Researcher: The target is an ImmA/IrrE family metallo-endopeptidase from the Terrabacteria group, possibly just one domain.

Target sequence: MFGIVLQPASILEHMFDVEDFACSLGIKVVESSKARFGYFCRDTGTIVVPTGVPARLRRSMIAHELGHAVYGHTVSDAKSERQADEYAARLLITEKEYRRAETMFGQDVDTLAYELNVTPSLIIAWREQFSETRCQ

Starting nanobody: QVQLQESGGGLVQAGGSLRLSCAASGRTDDIDAMAWFRQTPGKEREFVAAIFVISGITLYADSVKGRLTISRGNAKNTVSLQMNVLKPDDTAVYYCAAPPVDFEGAAHYWGQGTQVTVSS

Predicted structure:
Amino acid sequence: MFGIVLQPASILEHMFDVEDFACSLGIKVVESSKARFGYFCRDTGTIVVPTGVPARLRRSMIAHELGHAVYGHTVSDAKSERQADEYAARLLITEKEYRRAETMFGQDVDTLAYELNVTPSLIIAWREQFSETRCQ
Amino acid sequence: QVQLQESGGGLVQAGGSLRLSCAASGRTDDIDAMAWFRQTPGKEREFVAAIFVISGITLYADSVKGRLTISRGNAKNTVSLQMNVLKPDDTAVYYCAAPPVDFEGAAHYWGQGTQVTVSS
Repeated sequence: MFGIVLQPASILEHMFDVEDFACSLGIKVVESSKARFGYFCRDTGTIVVPTGVPARLRRSMIAHELGHAVYGHTVSDAKSERQADEYAARLLITEKEYRRAETMFGQDVDTLAYELNVTPSLIIAWREQFSETRCQ
Repeated sequence: QVQLQESGGGLVQAGGSLRLSCAASGRTDDIDAMAWFRQTPGKEREFVAAIFVISGITLYADSVKGRLTISRGNAKNTVSLQMNVLKPDDTAVYYCAAPPVDFEGAAHYWGQGTQVTVSS
């Protein structure tokens, strides 16, 4: 039965293509069976992701590695990983999409991650950036 | 609402140099990267170079690496493209671009373009 697609909530009709965004900045996205984790190689302008990861994880990984490129992280520590997740959340989840999803589906993190097609960590990171923006 | 304005294009002999500039105005707080593209008639726009604003990381198309250099400009919210050892094949309209961070559609911000013509 082809052509029967899970019709996503109206949110997915505006789905951001993170790979096209990376390409617009000259970044290549490649898959590697030898990679255990996503990473950004600044020397080649390449984001590497493991083969075989689910699409929700793949898009979240690409956005996260773009965050490392934006901030110029050279070490992986708690602060740099949080900054990269915050960047990925801002990139993949607009305020309008978040508000609409929360209104339609409630506040459960796993539900929102499913409906917004991201990992739960990005929902948490999205929420935390509101806390930070309220501090002047 | 970001506006981009290119300058510095013109006619130059092969082997010569030009420096393009792009200034961003409006809501510039959210610009994470700026890029240059170029287009010849009948072809798709081609990526040339990009710079990430915060980190300073630069990226180049293979065809221009070593000859063209993107850098932050002297004025705030500007980038420059230094173009050296120019070839007739570098003749194109050069566009400045800034992808939006709070993305609600597919649109990048684009300048009007500046013509670079390299004569043999």

How does it sit?

Modeller: Numbering is sequential along each chain, not an antibody scheme. In the binder's CDR2, F52 lies against target L25, I27, A69 and V70, while S55 hydrogen-bonds to the backbone of A69 and V70. CDR1 reaches target L25, V70 and Y87, the framework covers S24 to G26, and CDR3 meets F16, F21, S24, L25 and K96. All the structures and binding effects here are computed, not measured.

Researcher: The first round is A50F+P100W. Binder A50 rests on target L25, and P100 grazes F21. What happens?

Modeller: Predicted affinity decreases sharply, and no reliable pose emerges. There may be too little room for one or both large rings.

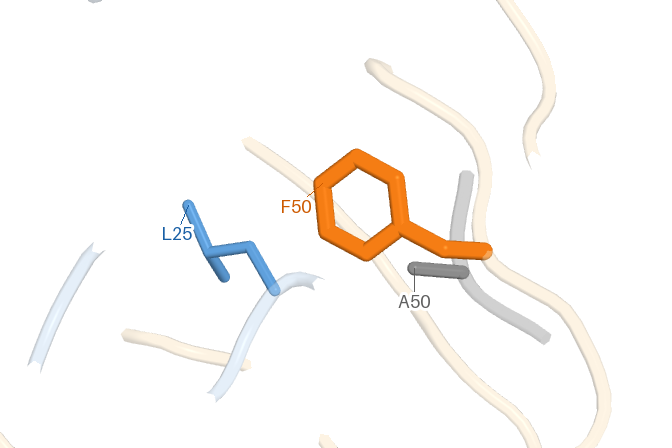
A50F beside target L25, with the old side chain gray, the new one orange and target residues blue. Each close-up shows one of several predicted models, with close polar atoms joined by dashes; a bond that most other predictions lack is treated as absent in the text.

Researcher: What about A33I+F103I? Binder A33 touches target L25, and F103 touches F16.

Modeller: Predicted affinity is essentially unchanged. I33 reaches target F21 as well as L25, but I103 finds no lasting partner. Binder A50 and F52 lose L25, and F37 loses S24. Gains and losses may cancel, and the starting design stays.

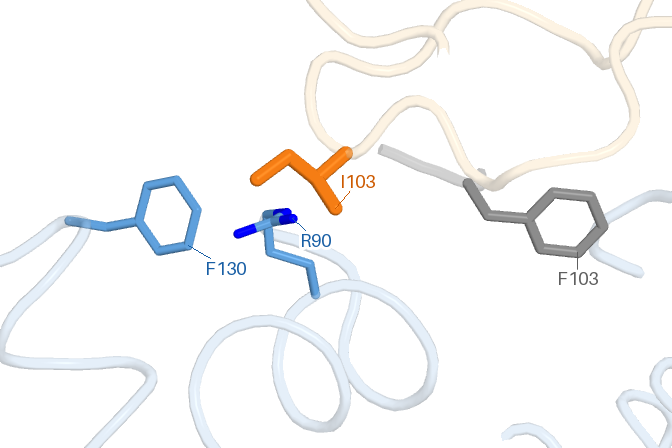
F103I with target R90 and F130, the old binder laid onto the new pose.

Researcher: Take D32Q+D102T. Binder D32 sits against target V70 and Y87, while D102 has no stable contact.

Modeller: This is expected to help, and it becomes the working design. Q32 lies against target F21 and Y87 and hydrogen-bonds to Y87, and binder A106 picks up F16. T102 stays free. A longer, neutral amide plausibly suits that aromatic patch better than a carboxylate, though removing the charge at 102 could also matter.

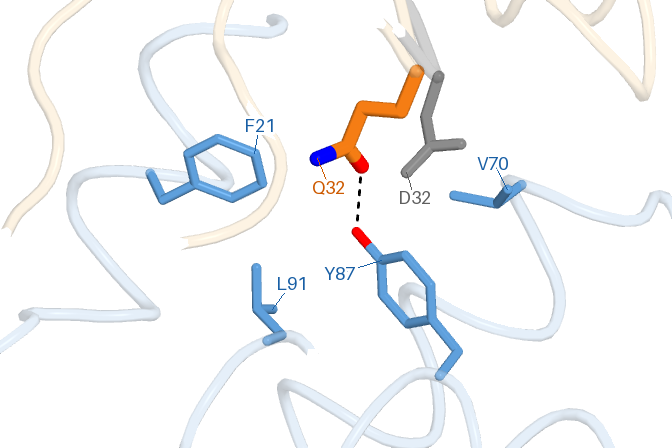
D32Q among target F21, V70, Y87 and L91.

Researcher: And S55W+T102I? Binder S55 bonds to the target backbone at A69 and V70 and touches Y71. T102 has no regular partner.

Modeller: The pair is expected to hurt badly, and the model cannot place the binder with confidence. I suspect position 55, since tryptophan lacks serine's hydroxyl and needs far more space beside that backbone.

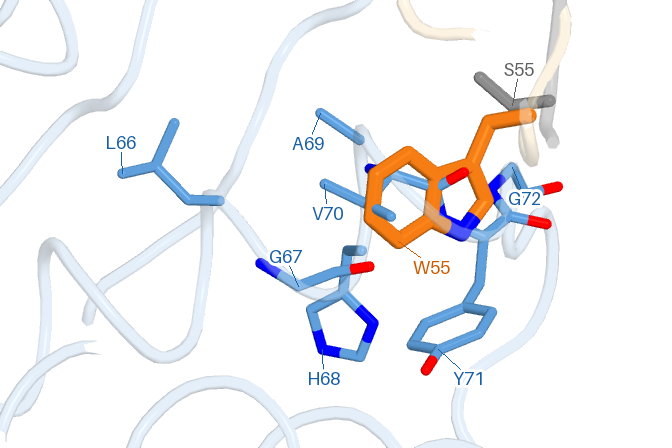
S55W with target L66 through G72, the variant laid onto the earlier design's pose.

Researcher: How does L59Y+G105R fare? Binder L59 touches target I27, and G105 holds no contact.

Modeller: Predicted affinity decreases steeply. Y59 adds target G45, and R105 touches F16, bonds to the L92 backbone and forms a salt bridge with E97. But binder Q32 loses its bond to Y87, I57 loses A69, and A106 loses F16. The new contacts may come at the cost of a better fit.

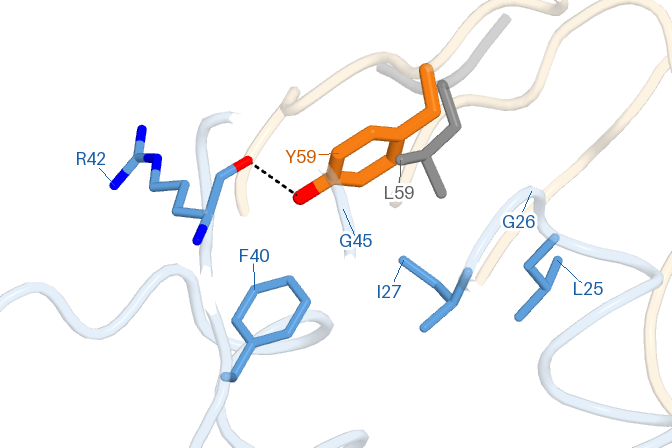
L59Y near target L25, G26, I27, F40, R42 and G45.

Researcher: Consider I54T+A106P, where binder I54 leans on target Y71 and A106 on F16.

Modeller: There is a large decrease in predicted affinity, with no dependable pose. Threonine offers less nonpolar surface to the tyrosine ring, and proline restricts the CDR3 backbone. Either could be responsible.

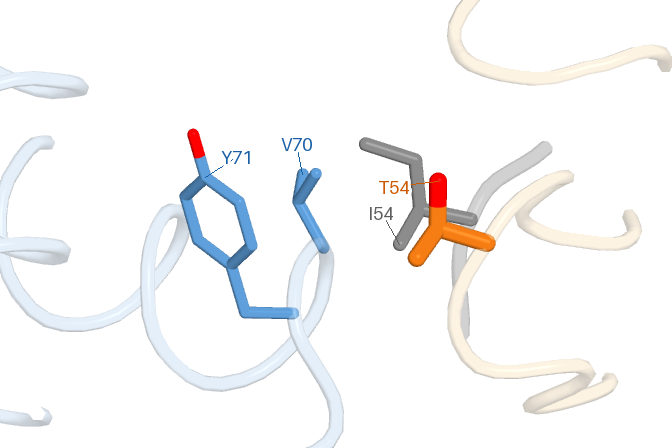
I54T beside target V70 and Y71.

Researcher: What of F52V+T102S? Binder F52 spans target L25, I27, A69 and V70, and T102 is unengaged.

Modeller: These swaps are expected to hurt severely, and the pose becomes uncertain. Valine is probably too small to cover the hydrophobic patch under the ring, though the swap at 102 is not separated out.

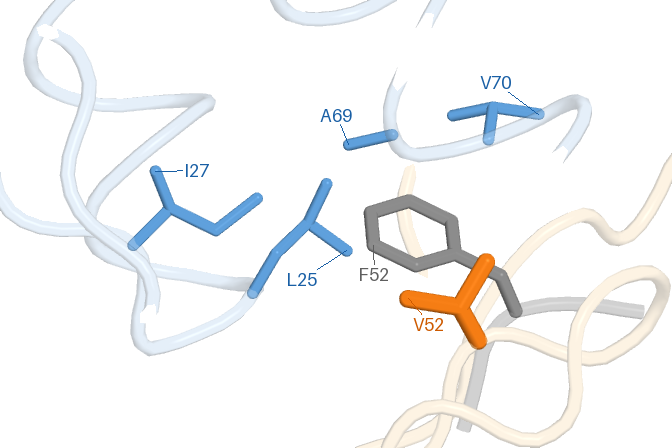
F52V with target L25, I27, A69 and V70.

Researcher: Now I57H+L59I. Binder I57 contacts target R42 and A69, and L59 contacts I27.

Modeller: Predicted affinity decreases greatly. H57 hydrogen-bonds to target R42 but leaves A69, while I59 touches G26 and I27. In CDR3, E104 and H108 gain contact with target T94 and S24, and A106 loses F16. Giving up nonpolar cover on A69 may be costly, but the contacts hardly explain so large a drop.

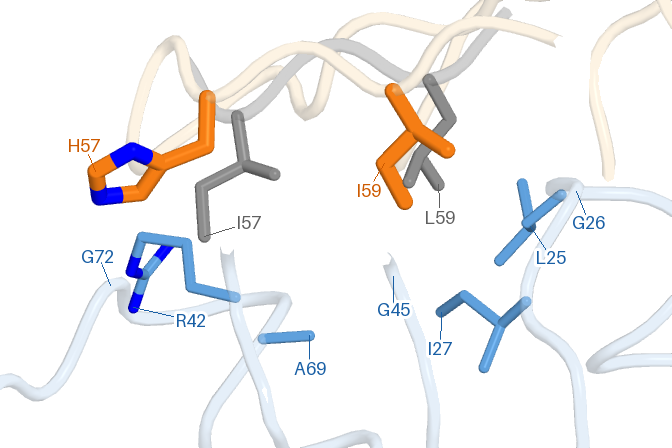
I57H+L59I with target L25, G26, I27, R42, G45, A69 and G72.

Researcher: How about Q32N+A106P? Binder Q32 touches target F21 and Y87 and bonds to Y87, and A106 touches F16.

Modeller: That is expected to hurt. N32 touches only target V70, and P106 lets go of F16. Asparagine, like the original aspartate, is a carbon shorter than glutamine and may not reach far enough for the hydrogen bond. The proline could share the blame.

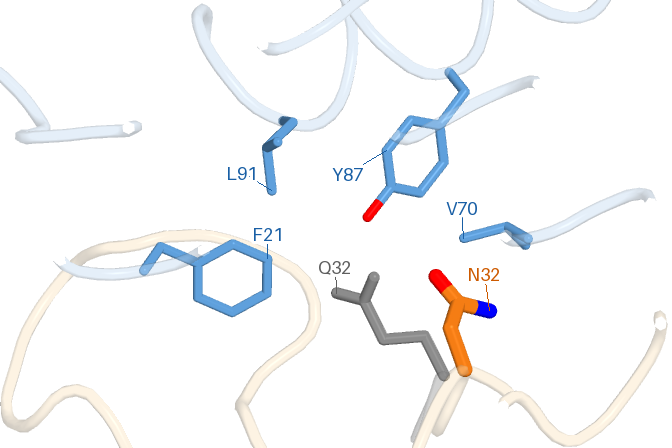
Q32N among target F21, V70, Y87 and L91.

Researcher: Take E104D+H108F. Binder E104 only brushes target T94 and K96, and H108 hydrogen-bonds to S24.

Modeller: Predicted affinity increases substantially, making this the working design. F108 settles against target F21 and L25, and D104 against T94, although binder P99 loses L25 and A106 loses F16. Burying a phenyl ring on hydrophobic side chains probably outweighs the lost hydrogen bond, but the credit belongs to the pair.

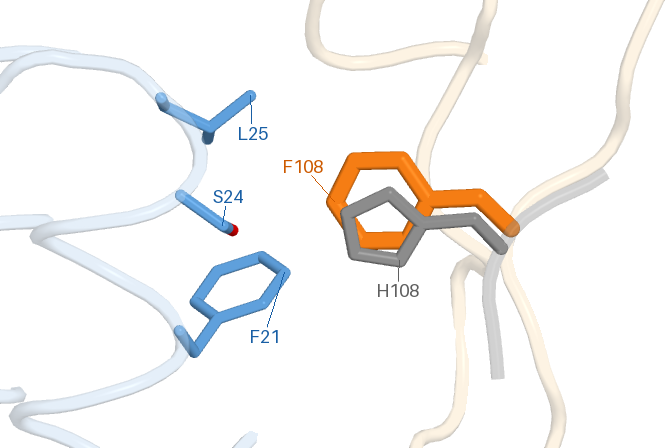
H108F with target F21, S24 and L25.

Researcher: What does P99V+P100V do? Binder P99 rests on target F21, and P100 has no consistent contact.

Modeller: It is expected to help, and the working design takes both swaps. V99 keeps target F21 and V100 stays free, but the pose shifts. Binder V101 now meets Y87, R90 and L91, while A33 leaves L25. Removing the prolines may let CDR3 reshape against that helix.

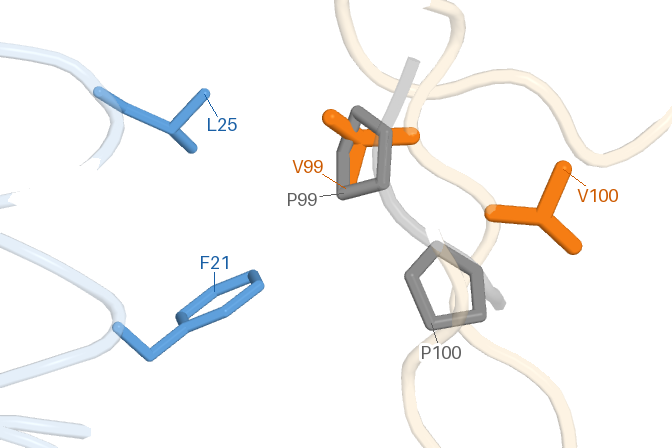
P99V+P100V near target F21 and L25.

Researcher: And L59Y+A106I? Binder L59 now touches target G26 and I27, and A106 touches F16 and F21.

Modeller: Predicted affinity decreases. Y59 adds target F40, G45 and a bond to the R42 backbone, I106 adds L91, and binder A50 gains L25. However, I57 loses A69, V101 loses Y87 and F103 loses T133. Both rounds with Y59 separate I57 from A69, so the tyrosine may displace its neighbor.

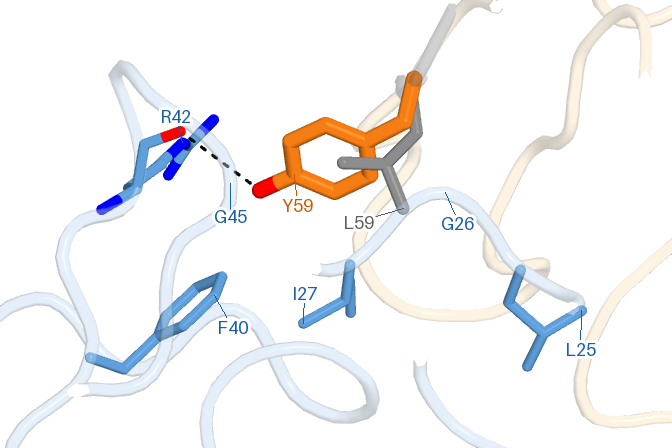
L59Y with target L25, G26, I27, F40, R42 and G45.

Researcher: Consider S55R+F103Y. Binder S55 still bonds to the target's A69 and V70 backbone. F103 now nestles among R90, W126, Q129, F130 and T133, with a backbone bond to E95.

Modeller: This is expected to hurt a great deal. R55 touches target Y71 and G72 but makes neither of serine's bonds, and binder L59 leaves G26. Y103 keeps most of its site, losing T133 and adding a bond to Q129. The missing bonds at 55 seem the likelier cause.

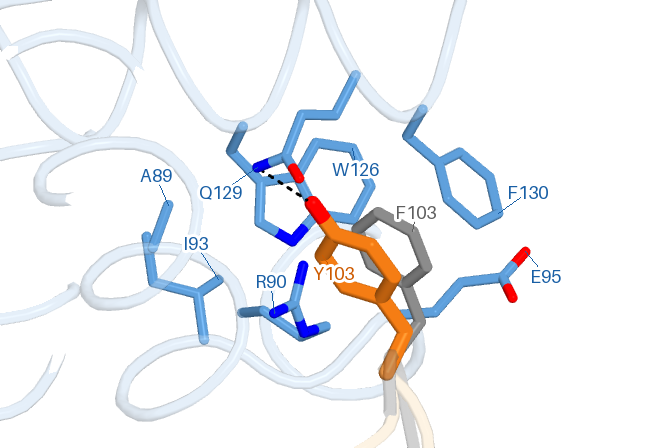
F103Y among target A89, R90, I93, E95, W126, Q129 and F130.

Researcher: What about S55I+I57K? Binder S55 has those same bonds, and I57 lies against target F40, R42 and A69.

Modeller: The decrease in predicted affinity is large. I55 keeps only target Y71, and K57 scarcely reaches R42, whose positive charge may repel it. Binder L59 again leaves G26, while F108 gains S24. Each larger residue at 55 accompanies a steep drop, suggesting that serine's size and hydroxyl matter, though none appears alone.

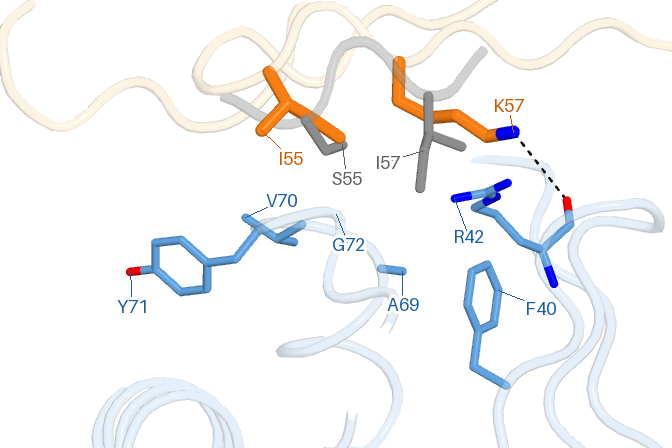
S55I+I57K with target F40, R42, A69, V70, Y71 and G72.

Researcher: How does V101Y+T102V fare? Binder V101 contacts target Y87, R90 and L91, and T102 skims R90.

Modeller: It is expected to hurt. Y101 bonds to the target's Y87 backbone but loses L91, and V102 has no lasting contact. Binder F103 loses Q129, T133 and its bond to E95, so the larger ring may nudge the loop out of place.

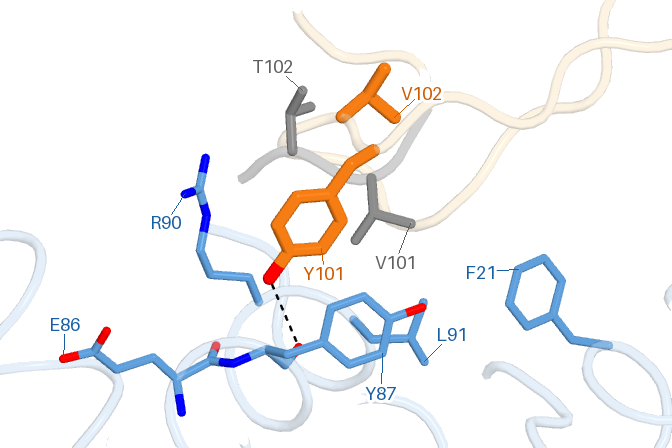
V101Y+T102V with target F21, E86, Y87, R90 and L91.

Researcher: Which design comes out best?

Modeller: The one carrying D32Q+P99V+P100V+D102T+E104D+H108F. Its predicted affinity is far above the start's, and its interface is modelled with confidence.

Final sequence: QVQLQESGGGLVQAGGSLRLSCAASGRTDDIQAMAWFRQTPGKEREFVAAIFVISGITLYADSVKGRLTISRGNAKNTVSLQMNVLKPDDTAVYYCAAVVVTFDGAAFYWGQGTQVTVSS

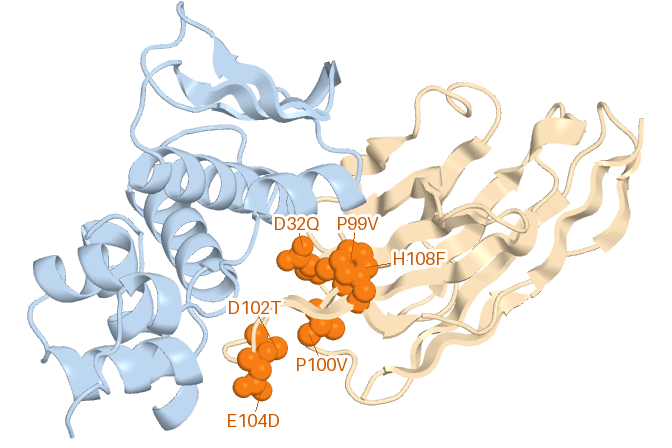
The final complex, with the target pale blue, the binder pale orange and side chains that differ from the start as orange spheres.

Researcher: So what does this target want from a binder?

Modeller: The predictions favor nonpolar cover held by a few well-placed hydrogen bonds. In CDR2, that means an aromatic F52 over target L25, I27, A69 and V70, aliphatic side chains at 54, 57 and 59, and a small S55 bonding to the backbone. In CDR1, Q32 has the reach to bond to target Y87.

In CDR3, they favor F108 on target F21 and L25, F103 among R90, W126 and F130, and compact V99, V101 and A106 along F16, F21, Y87 and L91. Like charges remain close, with binder D104 near target E95 and binder K65 near target K28.

With the caution that every swap comes paired, the predictions argue against bulk at 50, 55, 59 or 101, shrinking 32 or 52, polar residues at 54 or 57, proline at 106, and new contacts that displace established ones.